# Designing a minibinder for KlcA, mutation by mutation

How does a small helical protein hold a surface that is greasy in one place and charged in the next? Nonpolar side chains benefit from being covered, while charged ones give up their surrounding water at a cost and need a well-placed partner in return. Our site on KlcA, from Xenorhabdus bovienii, presents both kinds of chemistry to a 72-residue minibinder.

Target sequence: MTIKATEVSFQNHLSCLKRLFGRHSFRGGEIVHDFAFMLLENYRSNVWQCDSWKYYDLSCGGGYMAPITDKNFTIHVHGNGFSGMLSADAAGIAVTLFALNYFIWQAYEAGDHELNHWLIERQEWLKYYANQHSESEKILGAVR

Starting binder: SDELVELLKAHVARAARRLAAKGRLTDEPIDAFVRYVDSQREQAAPFITAEQLAELDAFFGEKKAIIRGLRA

A model of the two together, with the target as the first chain:
Amino acid sequence: MTIKATEVSFQNHLSCLKRLFGRHSFRGGEIVHDFAFMLLENYRSNVWQCDSWKYYDLSCGGGYMAPITDKNFTIHVHGNGFSGMLSADAAGIAVTLFALNYFIWQAYEAGDHELNHWLIERQEWLKYYANQHSESEKILGAVR
Amino acid sequence: SDELVELLKAHVARAARRLAAKGRLTDEPIDAFVRYVDSQREQAAPFITAEQLAELDAFFGEKKAIIRGLRA
Repeated sequence: MTIKATEVSFQNHLSCLKRLFGRHSFRGGEIVHDFAFMLLENYRSNVWQCDSWKYYDLSCGGGYMAPITDKNFTIHVHGNGFSGMLSADAAGIAVTLFALNYFIWQAYEAGDHELNHWLIERQEWLKYYANQHSESEKILGAVR
Repeated sequence: SDELVELLKAHVARAARRLAAKGRLTDEPIDAFVRYVDSQREQAAPFITAEQLAELDAFFGEKKAIIRGLRA
């Protein structure tokens, strides 16, 4: 079954963040931006400081965020050695997956099993969507 | 709704912090920041109270002033 991504309207951005990160909705959005700054060369070094992002709901559940631009980003992941060029949409999926993984481990270490399982579901849903994406190999390679 | 106001403050504060980290700024990045802030304000206005909008305007004004002060 094909998973559809539906853009979330501005007034519902906070609700989208709550559906994606639970009680970490504010920090979740900020952590996504921190991973973009850390991992995406063009985002970090670009004099255009555009912090406008699209938010998407997935038809299977969960969602992701992505920068509003037609520019590509070069991602560098020192932990696994991955480097590659991604569209803004694919880069958004990748950095959202990094943010979800960050909170998954934090919830695990805190013993918050309910939040941990809840976040793992969102991570799995976004990985299913990434698997059908035209840039699937690069997205999944970056987040391995 | 108070959460929406705090979210937008966080977005603008992050943008200001990252821009300020570059040091002195030419006109182009300053103008882009002002447009970004104005866009956030305009998109939010239909969904918040007048008191909340005044709170945003005060916060956004402070961040604009900081960034404009970094002009090369």

In the starting complex, the binder's first helix lays L7 against KlcA's L14, L17 and F26, and L8 against KlcA's F10. Its E3 pairs with the target's K18, while R14 and R18 reach the target's acidic E30 and D34. The second helix and the loop after it add contacts around KlcA's F10, Q11 and D51.

All structures and binding changes here come from a computational model assessing predicted interfaces, not from measurements. Each design is compared with the parent sequence, meaning the best one so far, and every mutation is in the binder.

## E3W, E6I, K22Y and Q43F

With E3W, E6I, K22Y and Q43F, the design is expected to be a much weaker binder. The model cannot place it reliably, so its new contacts are unknown. In the parent, E3 forms a salt bridge with KlcA's K18, E6 rests against its F26, K22 grazes its R44, S45 and Q49, and Q43 meets its F10. Trading these polar side chains for greasier ones removes a charge pair and may crowd the interface, but no single mutation can be blamed.

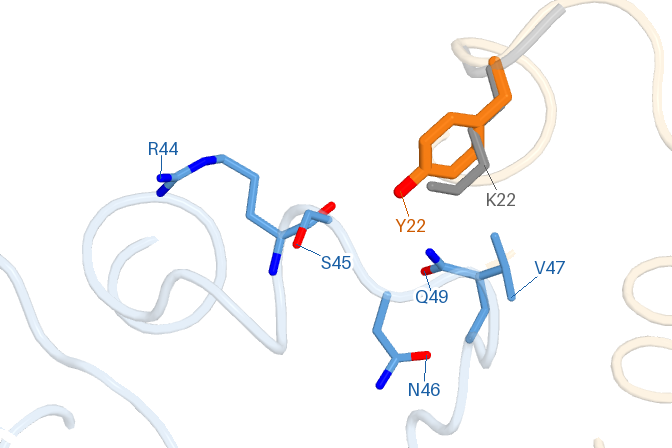
K22Y, with the variant laid onto the parent's pose, near KlcA's R44, S45, N46, V47 and Q49; in close-ups the old side chain is gray, the new one orange and the target's residues blue. Each close-up shows one of several predicted models, with close polar atoms joined by dashes; the text goes by what most predictions agree on, which may be fewer bonds.

## A13G

A13G leaves predicted binding about where it was. Neither alanine nor glycine at this first-helix position makes lasting contact with KlcA. Elsewhere, the binder's K22 gains a hydrogen bond to the backbone of the target's R44, without evident benefit. The parent keeps its alanine.

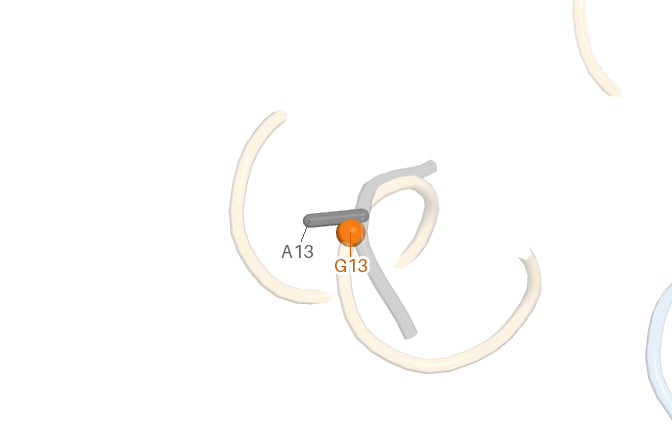
A13G, with no target residue close enough to be drawn.

## H11E, E28A, Q40E and Q43K

The combination of H11E, E28A, Q40E and Q43K is expected to be a weaker binder, and its placement is uncertain. The parent's H11 lies at the fringe of KlcA's E30, D51 and Y55, so a glutamate there could be repelled by the two acids. Q40E and Q43K also put charges near the target's nonpolar F10, while E28 has no regular partner to lose. These possible costs cannot be separated.

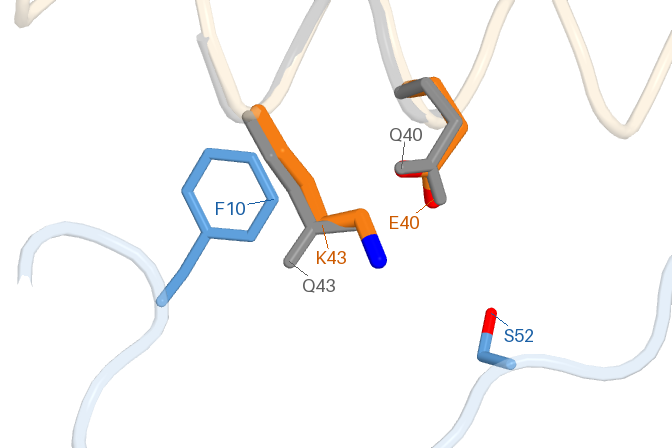
Q43K and Q40E near KlcA's F10 and S52.

## A15K

A15K alone gives what is expected to be a weaker binder. The original alanine, on the first helix, just brushes KlcA's D51, which might seem an inviting partner for lysine. Yet no dependable complex emerges to show such a pair. One possible reading is that the space suits only a small side chain.

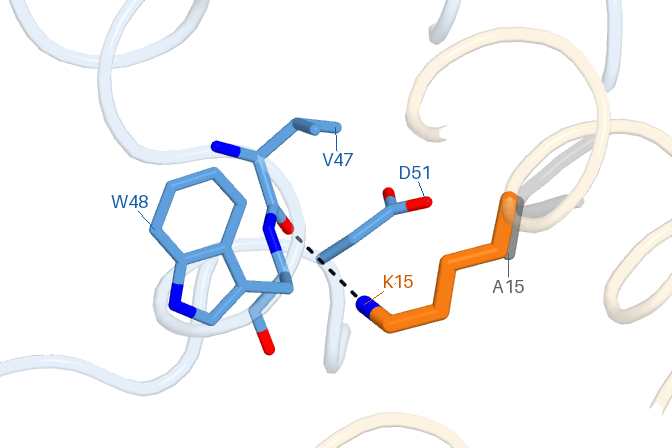
A15K near KlcA's V47, W48 and D51.

## E3Y, A10Y, H11Y and A15N

Introducing E3Y, A10Y, H11Y and A15N is also expected to make a weaker binder, again with an unresolved pose. E3Y gives up the charge that pairs with KlcA's K18. The other mutations enlarge first-helix residues that only skim the target around E30 and D51. Light contact need not mean spare room, and crowding is a plausible but unproven explanation.

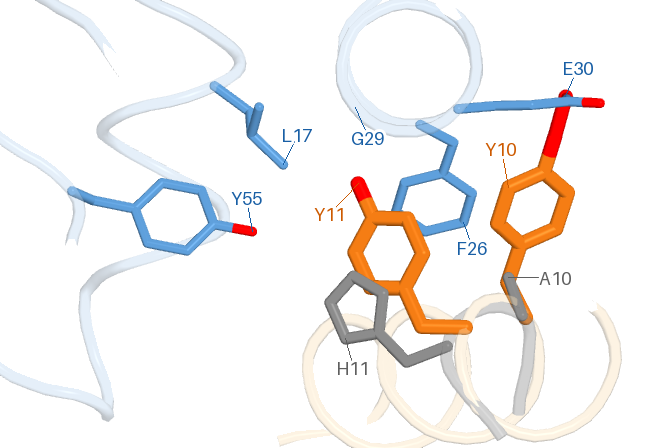
H11Y and A10Y near KlcA's L17, F26, G29, E30 and Y55.

## F47Y

For F47Y, the model expects a binder of about the same strength. The phenylalanine in this binder loop leans against KlcA's F10 and Q11. Tyrosine keeps both contacts and adds a hydrogen bond to Q11, perhaps one that merely replaces a bond to water. The parent sequence is unchanged.

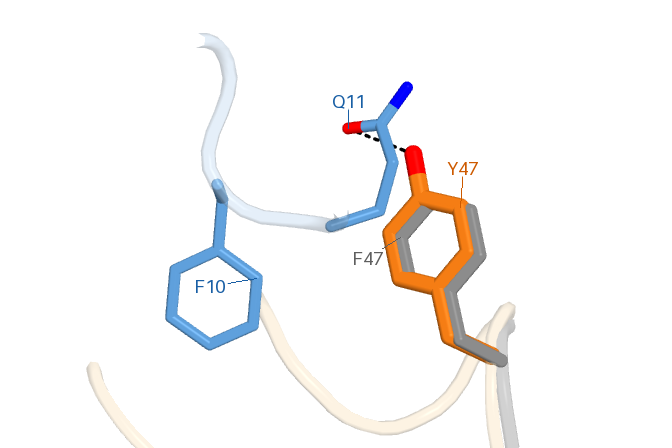
F47Y beside KlcA's F10 and Q11.

## E3A, A10L, R18A and A44Q

A much weaker binder is expected from E3A, A10L, R18A and A44Q together. The alanines remove the charges that pair with KlcA's K18 and D34, and R18A also deletes a long side chain lying against its H33 and F37. Meanwhile, A10L and A44Q add bulk beside the target's E30 and F10, respectively. With no trustworthy pose, the share of each mutation remains open.

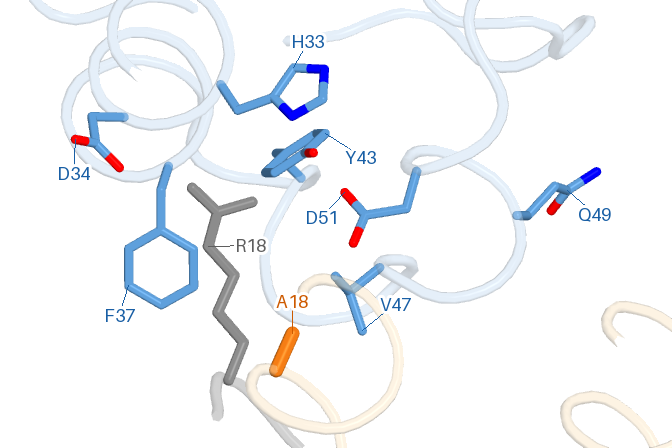
R18A among KlcA's H33, D34, F37, Y43, V47, Q49 and D51.

## L4F

The L4F design is expected to be a much stronger binder. Leucine, near the start of the first helix, only grazes KlcA's L14. Phenylalanine reaches across the target's F10, Q11 and L14, and its broad ring probably covers a largely nonpolar patch that leucine leaves exposed.

The rest of the interface adjusts. The binder's K22 gains a hydrogen bond to KlcA's N46, while E3 loses contact with the target's L14 and R18 loses its hydrogen bond to the backbone of the target's H33. This design becomes the parent sequence.

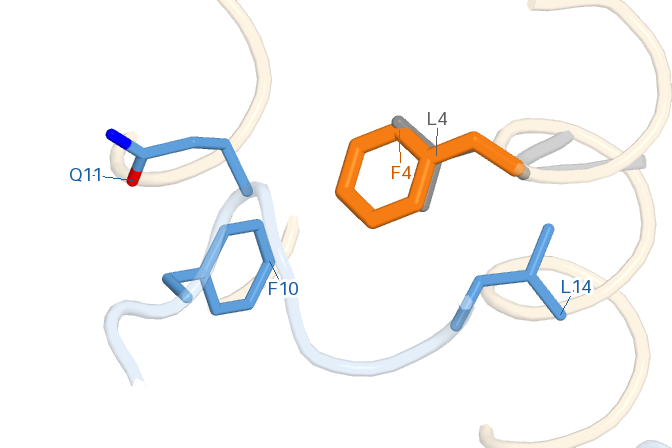
L4F against KlcA's F10, Q11 and L14.

## R14K

Although R14K preserves the charge, it is expected to yield a much weaker binder. The first-helix arginine lies against KlcA's E30 and H33, forming a salt bridge with the former and a hydrogen bond with the latter. Lysine still touches E30 and bonds to its backbone, but shifts its salt bridge to D34 and lets go of H33. The binder's K22 also loses its bond to the target's N46. Arginine's flat guanidinium group can engage neighboring partners at once, which lysine's compact amine apparently cannot reproduce here.

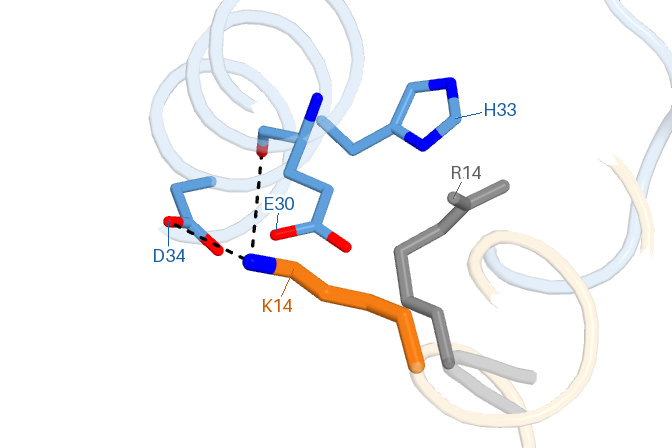
R14K beside KlcA's E30, H33 and D34.

## A10V, R14N, Y36K and Q43M

Taken together, A10V, R14N, Y36K and Q43M are expected to produce a much weaker binder. Some contacts look attractive: V10 settles against KlcA's E30, M43 stays on its F10, and K36 forms a salt bridge with its D51, though without tyrosine's contact to C50.

However, N14 hydrogen-bonds to the target's E30 with neither a salt bridge nor a hold on H33. Amid other shifts, the binder's F4 slips off the target's L14 and A44 leaves its F10. Losing the arginine is a likely contributor, given R14K, but it is not isolated here.

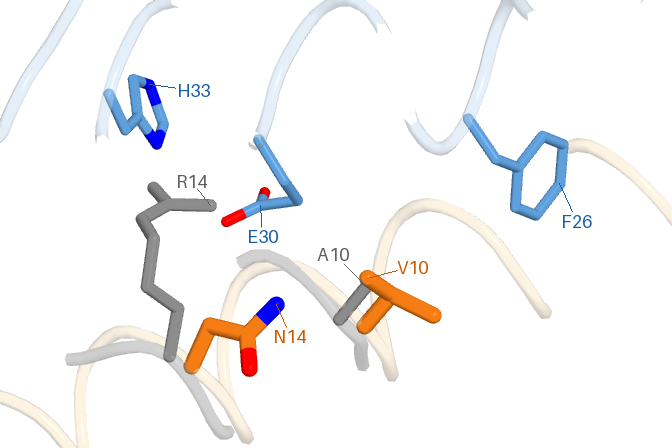
R14N and A10V near KlcA's F26, E30 and H33.

## P29E

P29E is expected to make neither a stronger nor a weaker binder. Proline and glutamate at this second-helix position both touch KlcA's N46, and the added charge finds no salt bridge. The contact seems undemanding, and the parent retains proline.

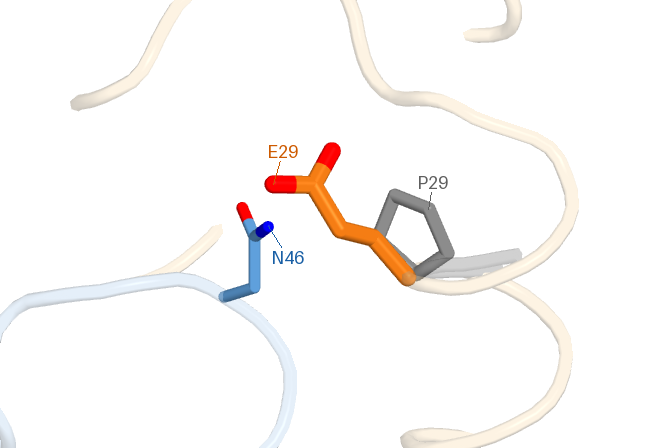
P29E beside KlcA's N46.

## F47H

Predicted binding holds roughly steady with F47H. In the current parent, F47 rests against KlcA's Q11, and histidine does the same. A smaller, more polar ring appears adequate beside this polar residue, but the mutation is not adopted.

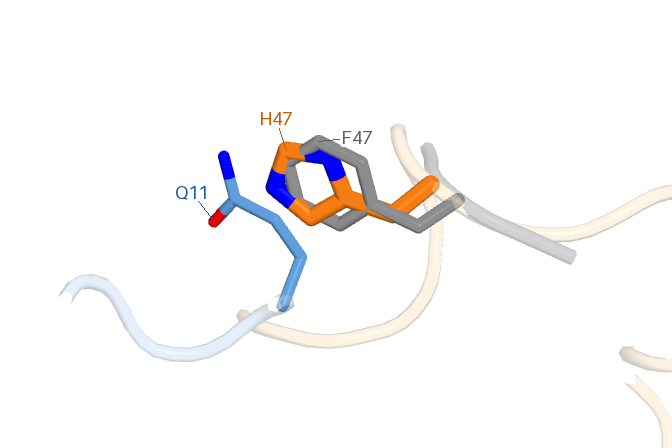
F47H beside KlcA's Q11.

## F47M

With F47M, the expectation is a much weaker binder. Methionine keeps the contact with KlcA's Q11 and even reaches its F10, so the contacts do not explain the drop. Since tyrosine and histidine are both tolerated, this loop position may prefer a flat, rigid ring to a flexible chain.

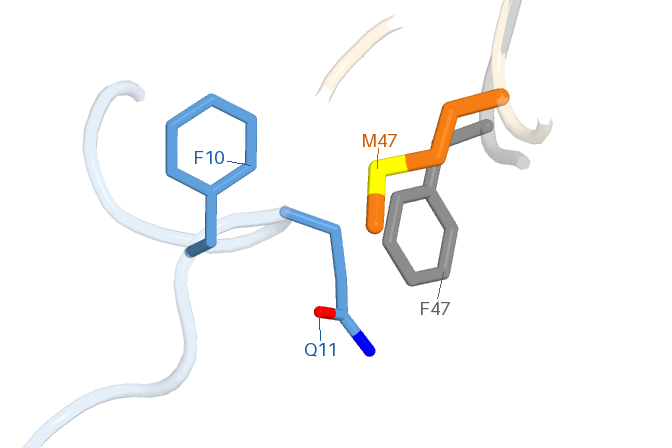
F47M beside KlcA's F10 and Q11.

## R18K

R18K is expected to give a weaker binder. Lysine preserves arginine's salt bridge with KlcA's D34 and its contact with F37, but no longer reaches Q49. Elsewhere, the binder's F4 loses the target's L14 and K22 loses its N46, while R17 gains a salt bridge with its E30. Arginine's greater reach may help seat the whole helix.

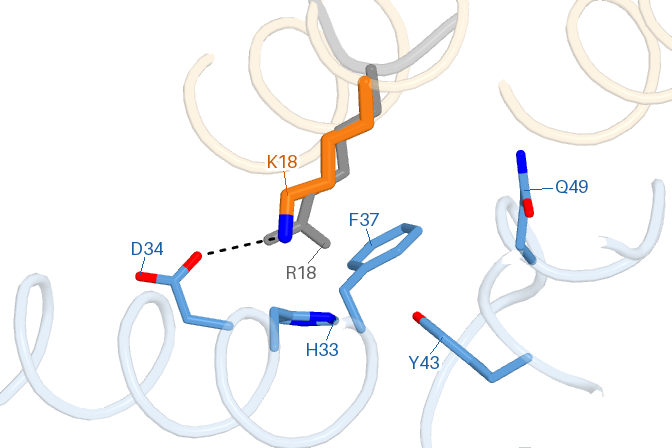
R18K among KlcA's H33, D34, F37, Y43 and Q49.

## E3G, R14L, A32L and F47Y

The design carrying E3G, R14L, A32L and F47Y is expected to be a much weaker binder. Glycine cannot pair with KlcA's K18, and leucine at position 14 touches its H33 but abandons E30. L32 loses alanine's slight contact with the target's C50, Y47 stays on its Q11, and F4 again parts from its L14. The lost charge pairs are reasonable suspects, especially as F47Y alone was neutral in the earlier parent.

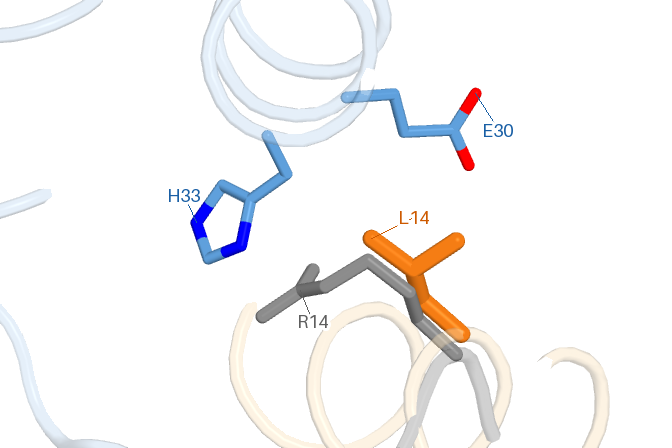
R14L beside KlcA's E30 and H33.

## E3S, E6N, L19F and Q40R

Combining E3S, E6N, L19F and Q40R is expected to leave a much weaker binder. Serine forfeits the salt bridge with KlcA's K18, while N6 remains against its F26 and R40 only brushes its S52. Position 19 switches from the target's N46 to W48, as the binder's K22 loses N46 and Y36 loses the target's C50. The new aromatic contact evidently does not rescue this set, though its own effect is unknown.

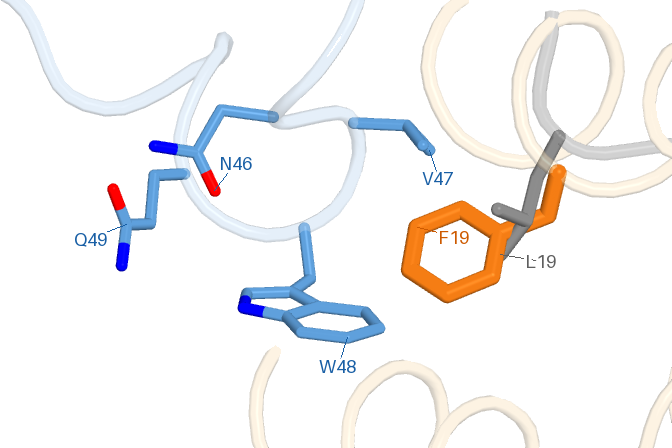
L19F near KlcA's N46, V47, W48 and Q49.

## P29E, S39N, F47H and I66E

With P29E, S39N, F47H and I66E, the design is expected to be a stronger binder. H47 maintains the contact with KlcA's Q11, E29 no longer holds its N46, and N39 comes just within reach of its S52. Position 66, on the third helix, has no persistent target contact before or after.

These contacts do little to explain the gain. P29E and F47H were each neutral alone, so it may come from the other mutations or from the combination. All four are carried forward.

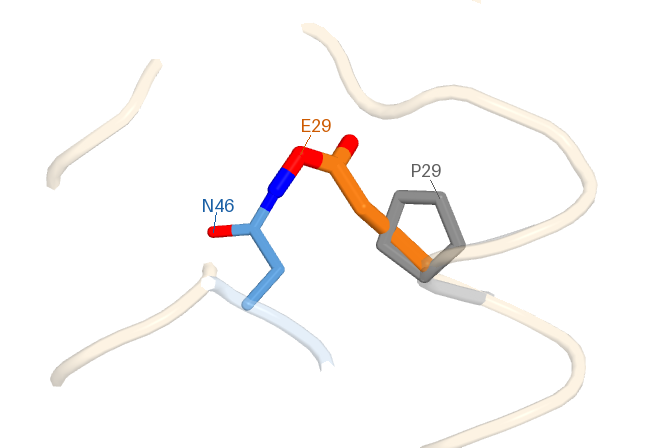
P29E near KlcA's N46.

## What KlcA wants from a binder

The best design carries L4F, P29E, S39N, F47H and I66E, and is expected to be a much stronger binder than the starting sequence, with a confidently modelled interface.

Final binder: SDEFVELLKAHVARAARRLAAKGRLTDEEIDAFVRYVDNQREQAAPHITAEQLAELDAFFGEKKAEIRGLRA

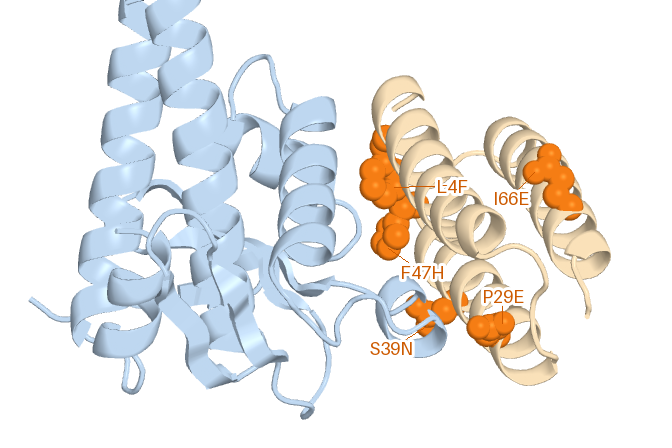
The final complex, with KlcA pale blue, the binder pale orange and side chains that differ from the start shown as orange spheres.

The predictions favor a first helix that serves both kinds of chemistry. At its start, phenylalanine at position 4 covers KlcA's F10, Q11 and L14, supported by L7 and L8 on the surrounding nonpolar surface. Farther along, the model prefers arginine at position 14, for the target's E30 and H33, and at position 18, for its D34 and F37. Glutamate at position 3 looks worth keeping opposite the target's K18, although it was only ever replaced alongside other mutations.

Around this core, the binder's A15, L19 and Y36 meet KlcA's C50, and Q43 and A44 border its F10. The predictions favor keeping position 15 small and an aromatic ring at position 47, beside the target's Q11. They argue against lysine at 14, 15 or 18, methionine at 47, and adding bulk at several interface positions while removing charge pairs.